Client: The target is a predicted phage head-tail adaptor of the SPP1 family, from Oxalobacteraceae.

Target sequence: MTMNHRFTLLQPNTARDAAGQRERGFELVGERWGDVLFQTGAETMRANTEVVIKRCSIRANYDPAVNESWRARYLGVEYEIKSAVPDSKDRRKMFLVCESVK

Starting antibody Fv, numbered sequentially along each chain: VH: EVQLQQSGAELVKPGASVKLSCTASGFSATTTLAHWVKQRPEQGLEWIGRIIPKTGELKYDPKFQGKATITADTSSNSAYLQLSSLTSEDTAVYYCSRWDYTNAIQYWGQGTLVTVSA VL: DIQMTQSPSSLSASLGGKVTITCKASQDVNLELAWYQHKPGKGPRLLIHYANQLAPGIPSRFSGSGSGRDYSFSISNLEPEDIATYYCLQDYPLATFGGGTKLEIK

The predicted pose of the binder on its target:
């Protein structure tokens, strides 16, 4: 298994405005090597009357800070992380199950 | 043939600015990041920064903040490095590279010599 | 700021021999480390990325290992074309080169 794909991690914005409220959106954490595998389901490629949702899994180095509140970006597309779990076969790695945002 | 064509050598005076170019041919640059690297005479390599041409997203080494400005033009498949307020410390060879983020292939130019001399 | 300490700064070895170069990062770089070959008059050449993965077209006599803060790079069965300066690079999250190692073959 080779780590030949470069993707970007984003975390929820931690900065606060003048009123002390957390700012919306995401801030860039950095780029990582991984193995990105796209899934093609019938529902995600259906007719033009529905939004096309891209789904992928990213195998990457284990990082305990990364969780489902974060996002990934790959090939100019931003993804919600639906699942962030360790690789049970190699706990130095993890899987990010991702769906594109609208 | 896959190539990165860098602009020619520059001889410039202290205090001036210079803009270096790097144009990709023979491959799609839409899946690459554009990086710039500096090497002063008899010194090691220094990373300056990179741009994602598709989105315009930038990162710089803090050492080059305010010194370097990286831009890209996707229509000409080009990346640029502008250096401002030149001093003798800016005399160096500057390399451009394209790092493909769908595989581990990198393309490197042969470098552009910038000489800052009174 | 992540600092990279590369050792040694220069070395000399015999044809057919083996050399090992090390890089130590000031922080854990989590396998996001690469090794480059640089020859005069040419751009750098990526040899290894992700600590131990050979780049396309790179012969298996080049190898890398390590984790956390400590990484090693080796060239076995040295050939004349291996005369070069070698650099490590971390890119987690901003890129920083090591100081380089000049290799001579006697």
């Amino acid at each position: 298994m080779t780590m030949n794909h470069r993707f970007t991690l984003l975390q929820p914005n931690t900065a606060r405005d003048a009123a002390g409220q957390r700012e919306r959106g995401f801030e860039l954490v950095g780029e990582r090597w991984g193995d990105v595998l796209f899934q093609t389901g019938a529902e995600t490629m259906r007719a033009n009357t529905e939004v096309v949702i891209k789904r992928c899994s990213i195998r990457a180095n284990y990082d305990p800070a990364v969780n489902e509140s974060w996002r990934a970006r790959y090939l100019g597309v931003e993804y919600e992380i639906k699942s962030a779990v360790p690789d049970s076969k190699d706990r130095r790695k993890m899987f990010l199950v991702c769906e594109s945002v609208k | 043939e896959v190539q990165l064509q860098q602009s020619g050598a520059e001889l410039v005076k202290p205090g001036a600015s210079v803009k270096l170019s790097c144009t990709a041919s023979g491959f799609s640059a839409t899946t690459t990041l554009a990086h710039w690297v500096k090497q002063r005479p008899e010194q090691g390599l220094e990373w300056i920064g990179r741009i994602i041409p598709k989105t315009g997203e930038l990162k710089y080494d803090p050492k080059f903040q305010g010194k370097a400005t990286i831009t890209a033009d996707t229509s000409s498949n080009s990346a640029y490095l502008q250096l401002s307020s030149l001093t003798s410390e800016d005399t160096a060879v500057y390399y451009c590279s394209r790092w493909d983020y769908t595989n581990a292939i990198q393309y490197w130019g042969q470098g552009t010599l910038v000489t800052v001399s009174a | 700021d992540i600092q990279m300490t590369q050792s040694p700064s220069s070395l000399s070895a015999s044809l057919g021999g083996k050399v090992t170069i090390t890089c130590k990062a000031s922080q854990d770089v989590n396998l996001e480390l690469a090794w480059y070959q640089h020859k005069p008059g040419k751009g750098p050449r990526l040899l290894i990325h992700y600590a131990n993965q050979l780049a396309p077209g790179i012969p298996s006599r080049f190898s890398g290992s390590g984790s956390g803060r400590d990484y090693s790079f080796s060239i076995s069965n040295l050939e004349p074309e291996d005369i070069a300066t070698y650099y490590c690079l971390q890119d987690y999250p901003l890129a920083t080169f090591g100081g380089g190692t000049k290799l001579e073959i006697k």

Consultant: Every structure and binding verdict here is computed rather than measured.

Client: Are heavy-chain Ala104Trp and light-chain Gln53Tyr likely to make the binder stickier?

Consultant: No, likely less sticky, with no reliable pose. Ala104, in CDR-H3, rests against target Asn4, while Gln53, in CDR-L2, hydrogen-bonds to Asn4 and the target's Met3 backbone. Two large rings may crowd this stretch, though neither can be blamed individually.

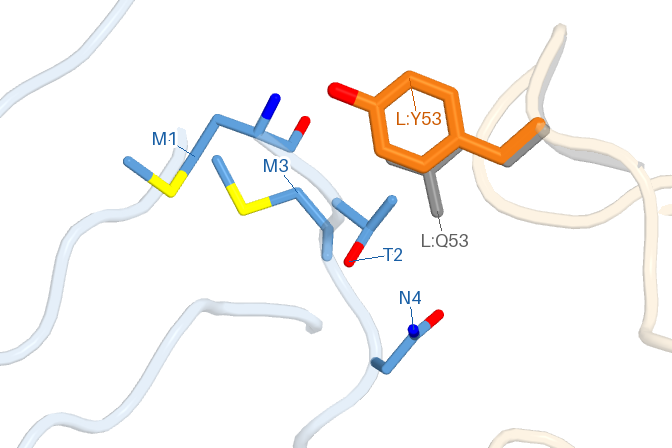
Light-chain Gln53Tyr overlaid on the earlier pose near target Met3 and Asn4, with the old side chain gray, the new one orange and target residues blue. These views use one predicted model apiece and draw its polar contacts as dashes; the description keeps to bonds found in a majority of the models.

Client: Does heavy-chain Ala104Gly alone sacrifice binding strength?

Consultant: Yes, predicted strength drops, and the docking becomes uncertain. Glycine removes the methyl group touching target Asn4 and loosens the backbone, which may destabilize the starting arrangement.

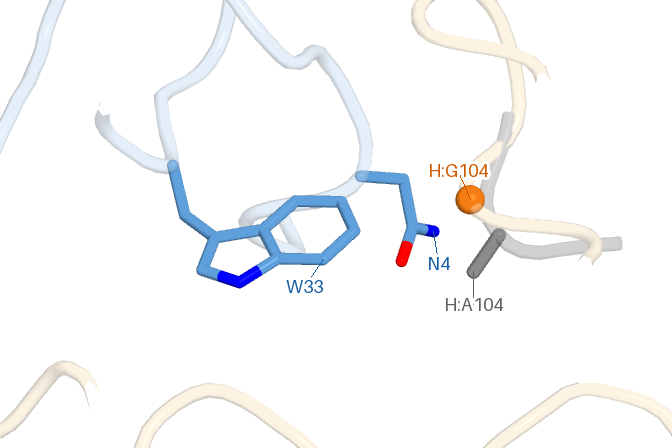
Heavy-chain Ala104Gly with target Asn4 and Trp33.

Client: Should light-chain Glu32Leu be avoided?

Consultant: As a single edit, yes: modelled binding drops and no clear pose emerges. Glu32, in CDR-L1, forms a salt bridge with target Arg6 and a hydrogen bond to the target's Trp33 backbone. Leucine can make neither, and the starting pose probably relies on them.

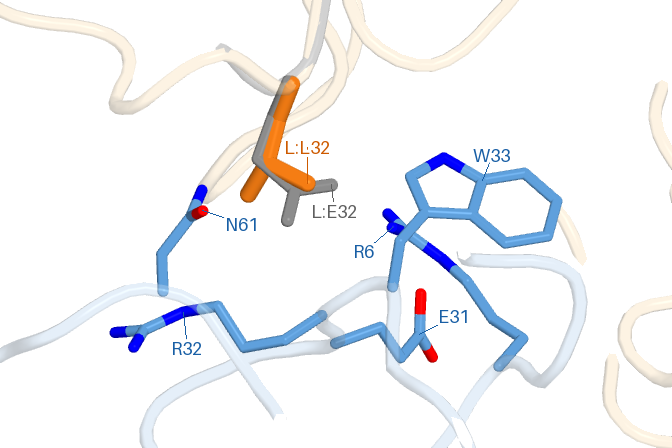
Light-chain Glu32Leu overlaid on the earlier pose near target Arg6, Arg32 and Trp33.

Client: How does the light-chain Tyr50Phe candidate compare with the current lead?

Consultant: It falls short in predicted affinity and lacks a dependable pose. This CDR-L2 tyrosine lies against target Met3 and Trp33 and hydrogen-bonds to target Asn61 and Lys93. Phenylalanine keeps the ring but lacks the hydroxyl, suggesting that those polar links matter.

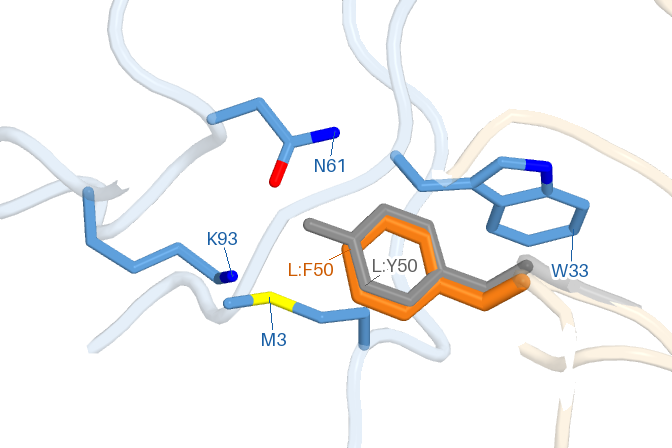
Light-chain Tyr50Phe with target Met3, Trp33, Asn61 and Lys93.

Client: Do heavy-chain Tyr101His and light-chain Gln53Phe make a better binder?

Consultant: No, a worse one is predicted, without a settled pose. Tyr101, in CDR-H3, contacts target Arg6 and Leu75, and histidine offers less surface. Phenylalanine cannot reproduce Gln53's side-chain hydrogen bonding. Either loss could be responsible.

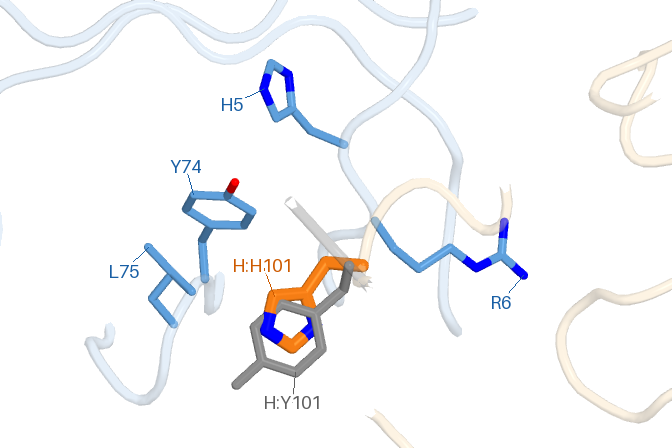
Heavy-chain Tyr101His overlaid on the earlier pose near target Arg6, Tyr74 and Leu75.

Client: Are heavy-chain Asn103His and light-chain Asp91Phe likely to make it stickier?

Consultant: No, likely less sticky, and its placement is unresolved. Asn103, in CDR-H3, only grazes target Asn4, but Asp91, in CDR-L3, forms a salt bridge with target Arg6. Replacing that charge with a bulky ring is a plausible cause, though the edits are not separated.

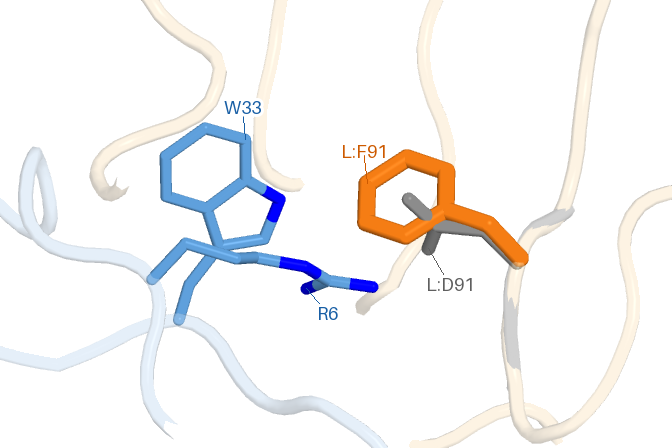
Light-chain Asp91Phe overlaid on the earlier pose near target Arg6 and Trp33.

Client: Does combining heavy-chain Ala104Gly with light-chain Glu32Leu sacrifice binding strength?

Consultant: No, predicted strength improves greatly, and this candidate becomes the current lead. The pose shifts. Gly104 now makes a backbone-to-backbone hydrogen bond with target Asn4, while Leu32 gives up glutamate's polar links and leans on target Arg32.

Heavy-chain CDR-H1 joins in: Thr31 meets target Gly76, Leu33 meets target Glu31, and His35 hydrogen-bonds to that glutamate. Losses include heavy-chain Arg50's salt bridge to the same residue and light-chain Asn30's bond to target Asn61. Each edit hurts alone, so the inference is that together they open a fit neither reaches separately, with glycine perhaps allowing a closer backbone approach.

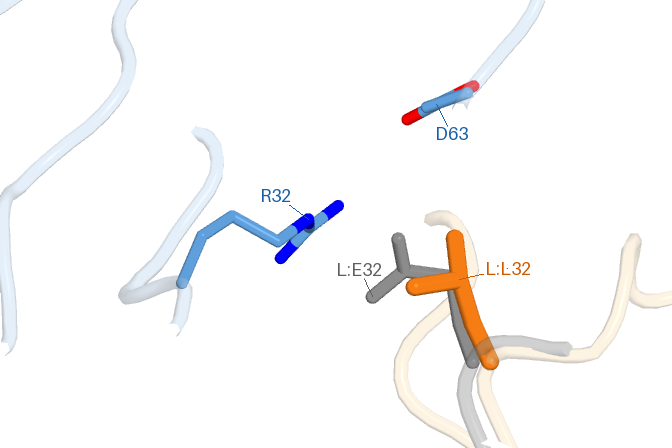
Light-chain Glu32Leu near target Arg32 and Asp63, with the old binder overlaid on the new pose.

Client: Should heavy-chain Lys59Tyr be avoided?

Consultant: Not necessarily; it is predicted to be neutral, so the current lead stays. Either side chain at this CDR-H2 position rests on target Leu28, suggesting that a ring serves about as well as lysine's hydrocarbon stem. Elsewhere, light-chain Tyr92 gains contact with target Val29, while heavy-chain Tyr101 loses its hydrogen bond to target Thr8.

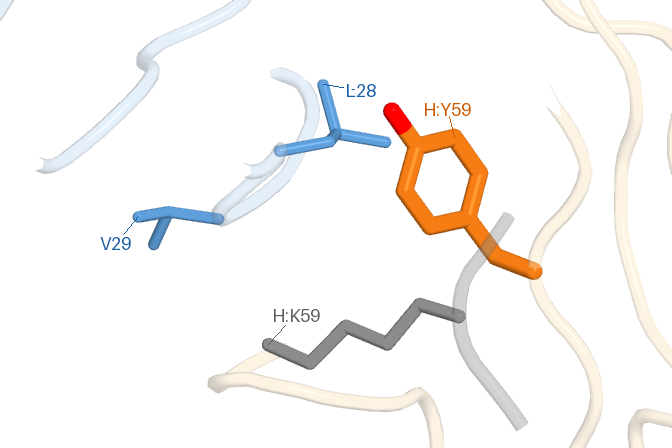
Heavy-chain Lys59Tyr with target Leu28 and Val29.

Client: How does light-chain Asp91Trp compare with the current lead?

Consultant: It falls far short in modelled affinity, with no trustworthy pose. Since the shift, Asp91 only brushes target Glu31 and Arg32, so lost contacts explain little. Tryptophan may simply be too large here.

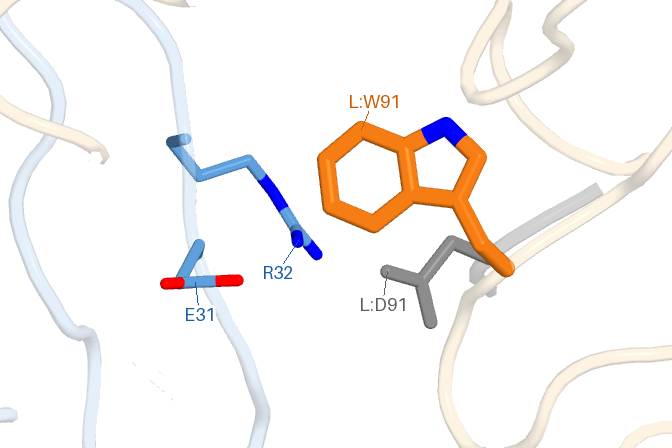
Light-chain Asp91Trp overlaid on the earlier pose near target Glu31 and Arg32.

Client: Do heavy-chain Thr31Leu and light-chain His49Ser make a better binder?

Consultant: No, a much worse one is predicted, and the docking is uncertain. Thr31 sits against target Gly76, where leucine may fit poorly. His49, a framework residue, both presses on and hydrogen-bonds to target Trp33, and serine is probably too short to do the same. Their shares of the loss are unknown.

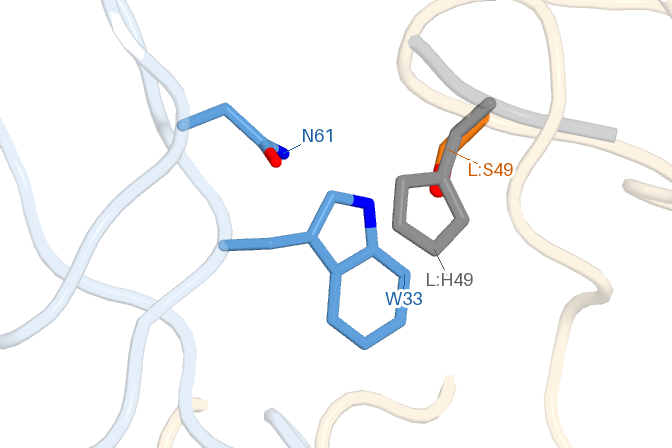
Light-chain His49Ser overlaid on the earlier pose near target Trp33 and Asn61.

Client: Are heavy-chain Leu58Ile and Trp99Phe likely to make it stickier?

Consultant: No, likely unchanged, and neither is kept. In CDR-H2, Leu58 hardly reaches target Leu28, and isoleucine makes no lasting contact. In CDR-H3, Phe99 lies against target Arg6 and Trp33 just as tryptophan does, so a smaller aromatic ring appears sufficient.

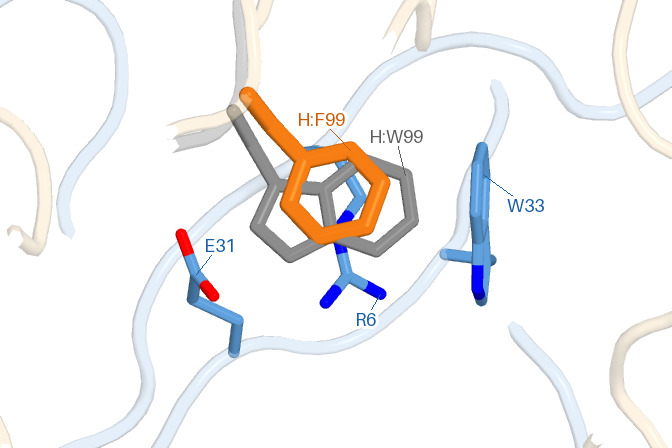
Heavy-chain Trp99Phe with target Arg6, Glu31 and Trp33.

Client: Does heavy-chain Tyr101Ser sacrifice binding strength?

Consultant: Yes, predicted strength is sacrificed. In the current lead, Tyr101 spreads across target Arg6, Phe7, Glu31 and Tyr74, and hydrogen-bonds to target Thr8 and Glu31. Serine retains only the backbone bond to Arg6. The site seems to favor a broad ring that carries a hydroxyl well out from the backbone.

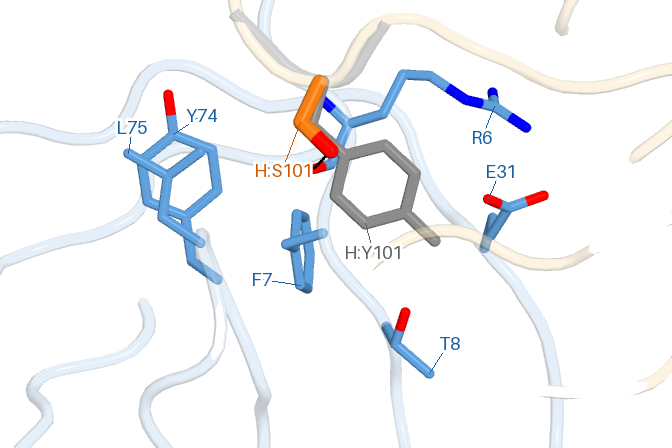
Heavy-chain Tyr101Ser with target Arg6, Thr8, Glu31 and Tyr74.

Client: Should the pairing of heavy-chain Leu33Phe and Tyr101Asn be avoided?

Consultant: Yes, computed binding drops sharply. Phe33 keeps leucine's contacts with target Leu28 and Glu31 and adds target Thr8 and Gly30. Asn101, however, bonds only to target Arg6, and light-chain Leu46 loses touch with target Trp33. The serine result suggests that losing tyrosine contributes, but phenylalanine's own effect is unknown.

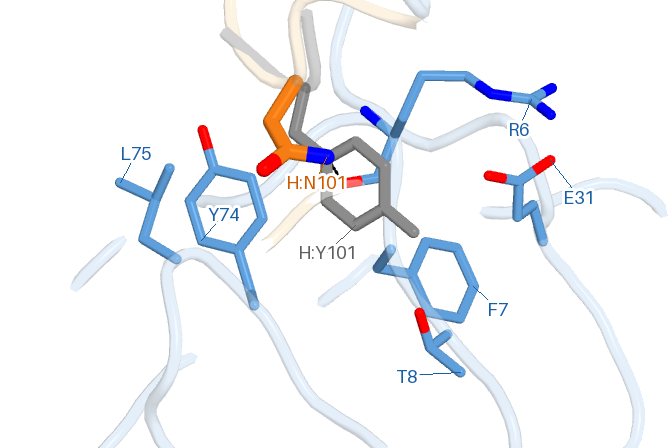
Heavy-chain Tyr101Asn with target Arg6, Thr8, Glu31 and Tyr74.

Client: How does the candidate with heavy-chain Leu33Asn and light-chain Asp91Glu compare?

Consultant: It falls well below the current lead in predicted affinity, and no convincing pose forms. Asparagine puts a polar group where Leu33 meets hydrophobic target Leu28, while Glu91 could push a negative charge closer to target Glu31. Either might explain the loss.

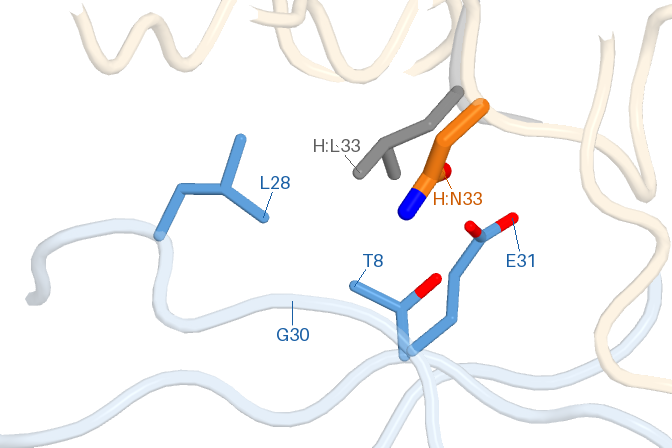
Heavy-chain Leu33Asn overlaid on the earlier pose near target Leu28 and Glu31.

Client: Do light-chain Tyr50Thr and Asp91Phe make a better binder?

Consultant: No, a far worse one is expected, with its placement unresolved. Tyr50 now rests on target Asn61 and hydrogen-bonds to the target's Tyr62 backbone, a reach threonine probably lacks. Phe91 also introduces bulk where tryptophan fares badly, so both edits are suspects.

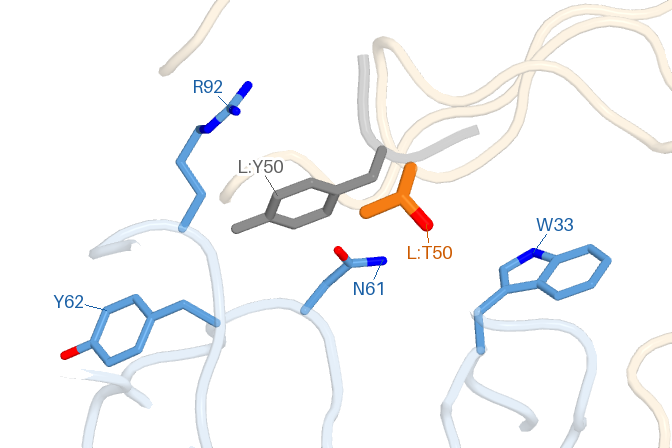
Light-chain Tyr50Thr overlaid on the earlier pose near target Asn61, Tyr62 and Arg92.

Client: Is heavy-chain Ile52Pro likely to make it stickier?

Consultant: Yes, likely stickier, and it becomes the current lead. Ile52 only skims target Thr8, Leu28 and Arg73, whereas proline settles onto Leu28. Its CDR-H2 neighbors engage too: Arg50 hydrogen-bonds to the Leu28 backbone, Glu57 touches Leu28, and Lys59 forms a salt bridge with target Glu27. Proline's rigid ring may hold the loop in a suitable shape, outweighing heavy-chain Tyr101's lost contact with target Phe7 and hydrogen bond to Thr8.

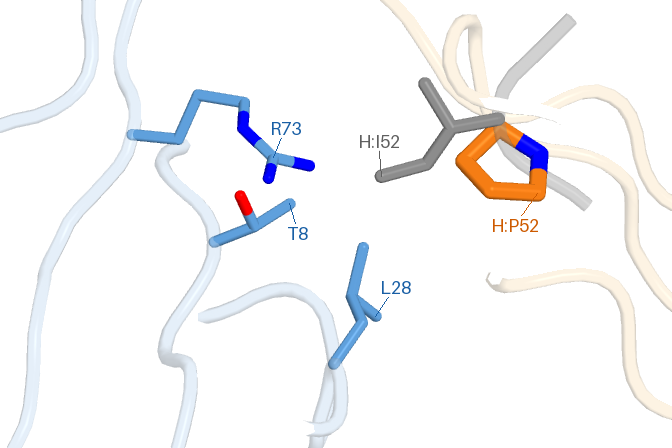
Heavy-chain Ile52Pro with target Thr8, Leu28 and Arg73.

Client: Do light-chain Ala55Tyr and Pro93Phe sacrifice binding strength?

Consultant: Yes, a great deal of predicted strength is lost, along with any clear pose. Ala55, in CDR-L2, has no stable target contact, and Pro93, in CDR-L3, only grazes target Val29. The contacts do not explain this result; added bulk or altered loop shape might.

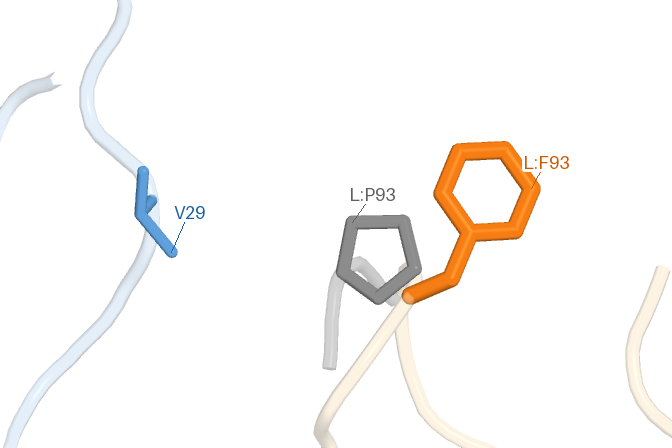
Light-chain Pro93Phe overlaid on the earlier pose near target Val29.

Client: Which design comes out best overall?

Consultant: The one carrying heavy-chain Ile52Pro and Ala104Gly with light-chain Glu32Leu. Its modelled interface is confident, and it is predicted to bind far better than the starting design.

Final sequence: VH: EVQLQQSGAELVKPGASVKLSCTASGFSATTTLAHWVKQRPEQGLEWIGRIPPKTGELKYDPKFQGKATITADTSSNSAYLQLSSLTSEDTAVYYCSRWDYTNGIQYWGQGTLVTVSA VL: DIQMTQSPSSLSASLGGKVTITCKASQDVNLLLAWYQHKPGKGPRLLIHYANQLAPGIPSRFSGSGSGRDYSFSISNLEPEDIATYYCLQDYPLATFGGGTKLEIK

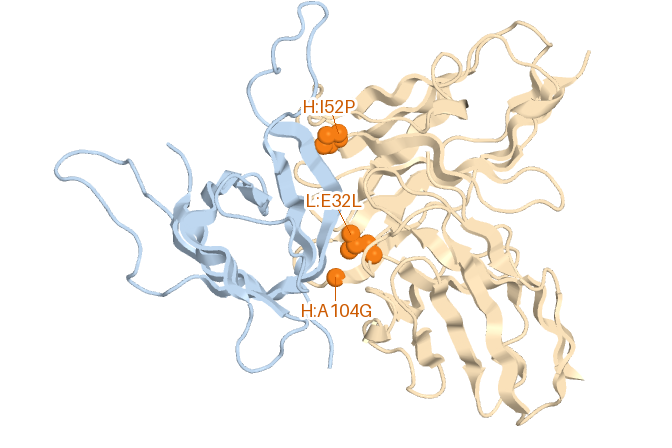
The whole final complex, with the target pale blue, the binder pale orange and the side chains that differ from the start as orange spheres.

Client: What does this target want from a binder?

Consultant: The predictions favor aromatic side chains around target Arg6, Glu31 and Trp33. That means tyrosine at heavy-chain 101, with its hydrogen bond to Glu31, and tryptophan or phenylalanine at heavy-chain 99. Heavy-chain His35 and light-chain His49 add hydrogen bonds to Glu31 and Trp33 respectively, and light-chain Tyr50 offers a ring and hydroxyl near target Asn61 and Tyr62.

Target Leu28 appears to suit nonpolar partners, namely heavy-chain Leu33 and Pro52. Beside them, heavy-chain Glu57 and Lys59 complement the charges of target Arg73 and Glu27. Glycine at heavy-chain 104, next to target Asn4, and leucine at light-chain 32, against target Arg32, are favored only as a pair.

The predictions argue against shrinking heavy-chain Tyr101, removing the hydroxyl of light-chain Tyr50, or putting a large ring at light-chain 91. They also warn, less specifically, against adding bulk at lightly contacting positions on the assumption that there is room.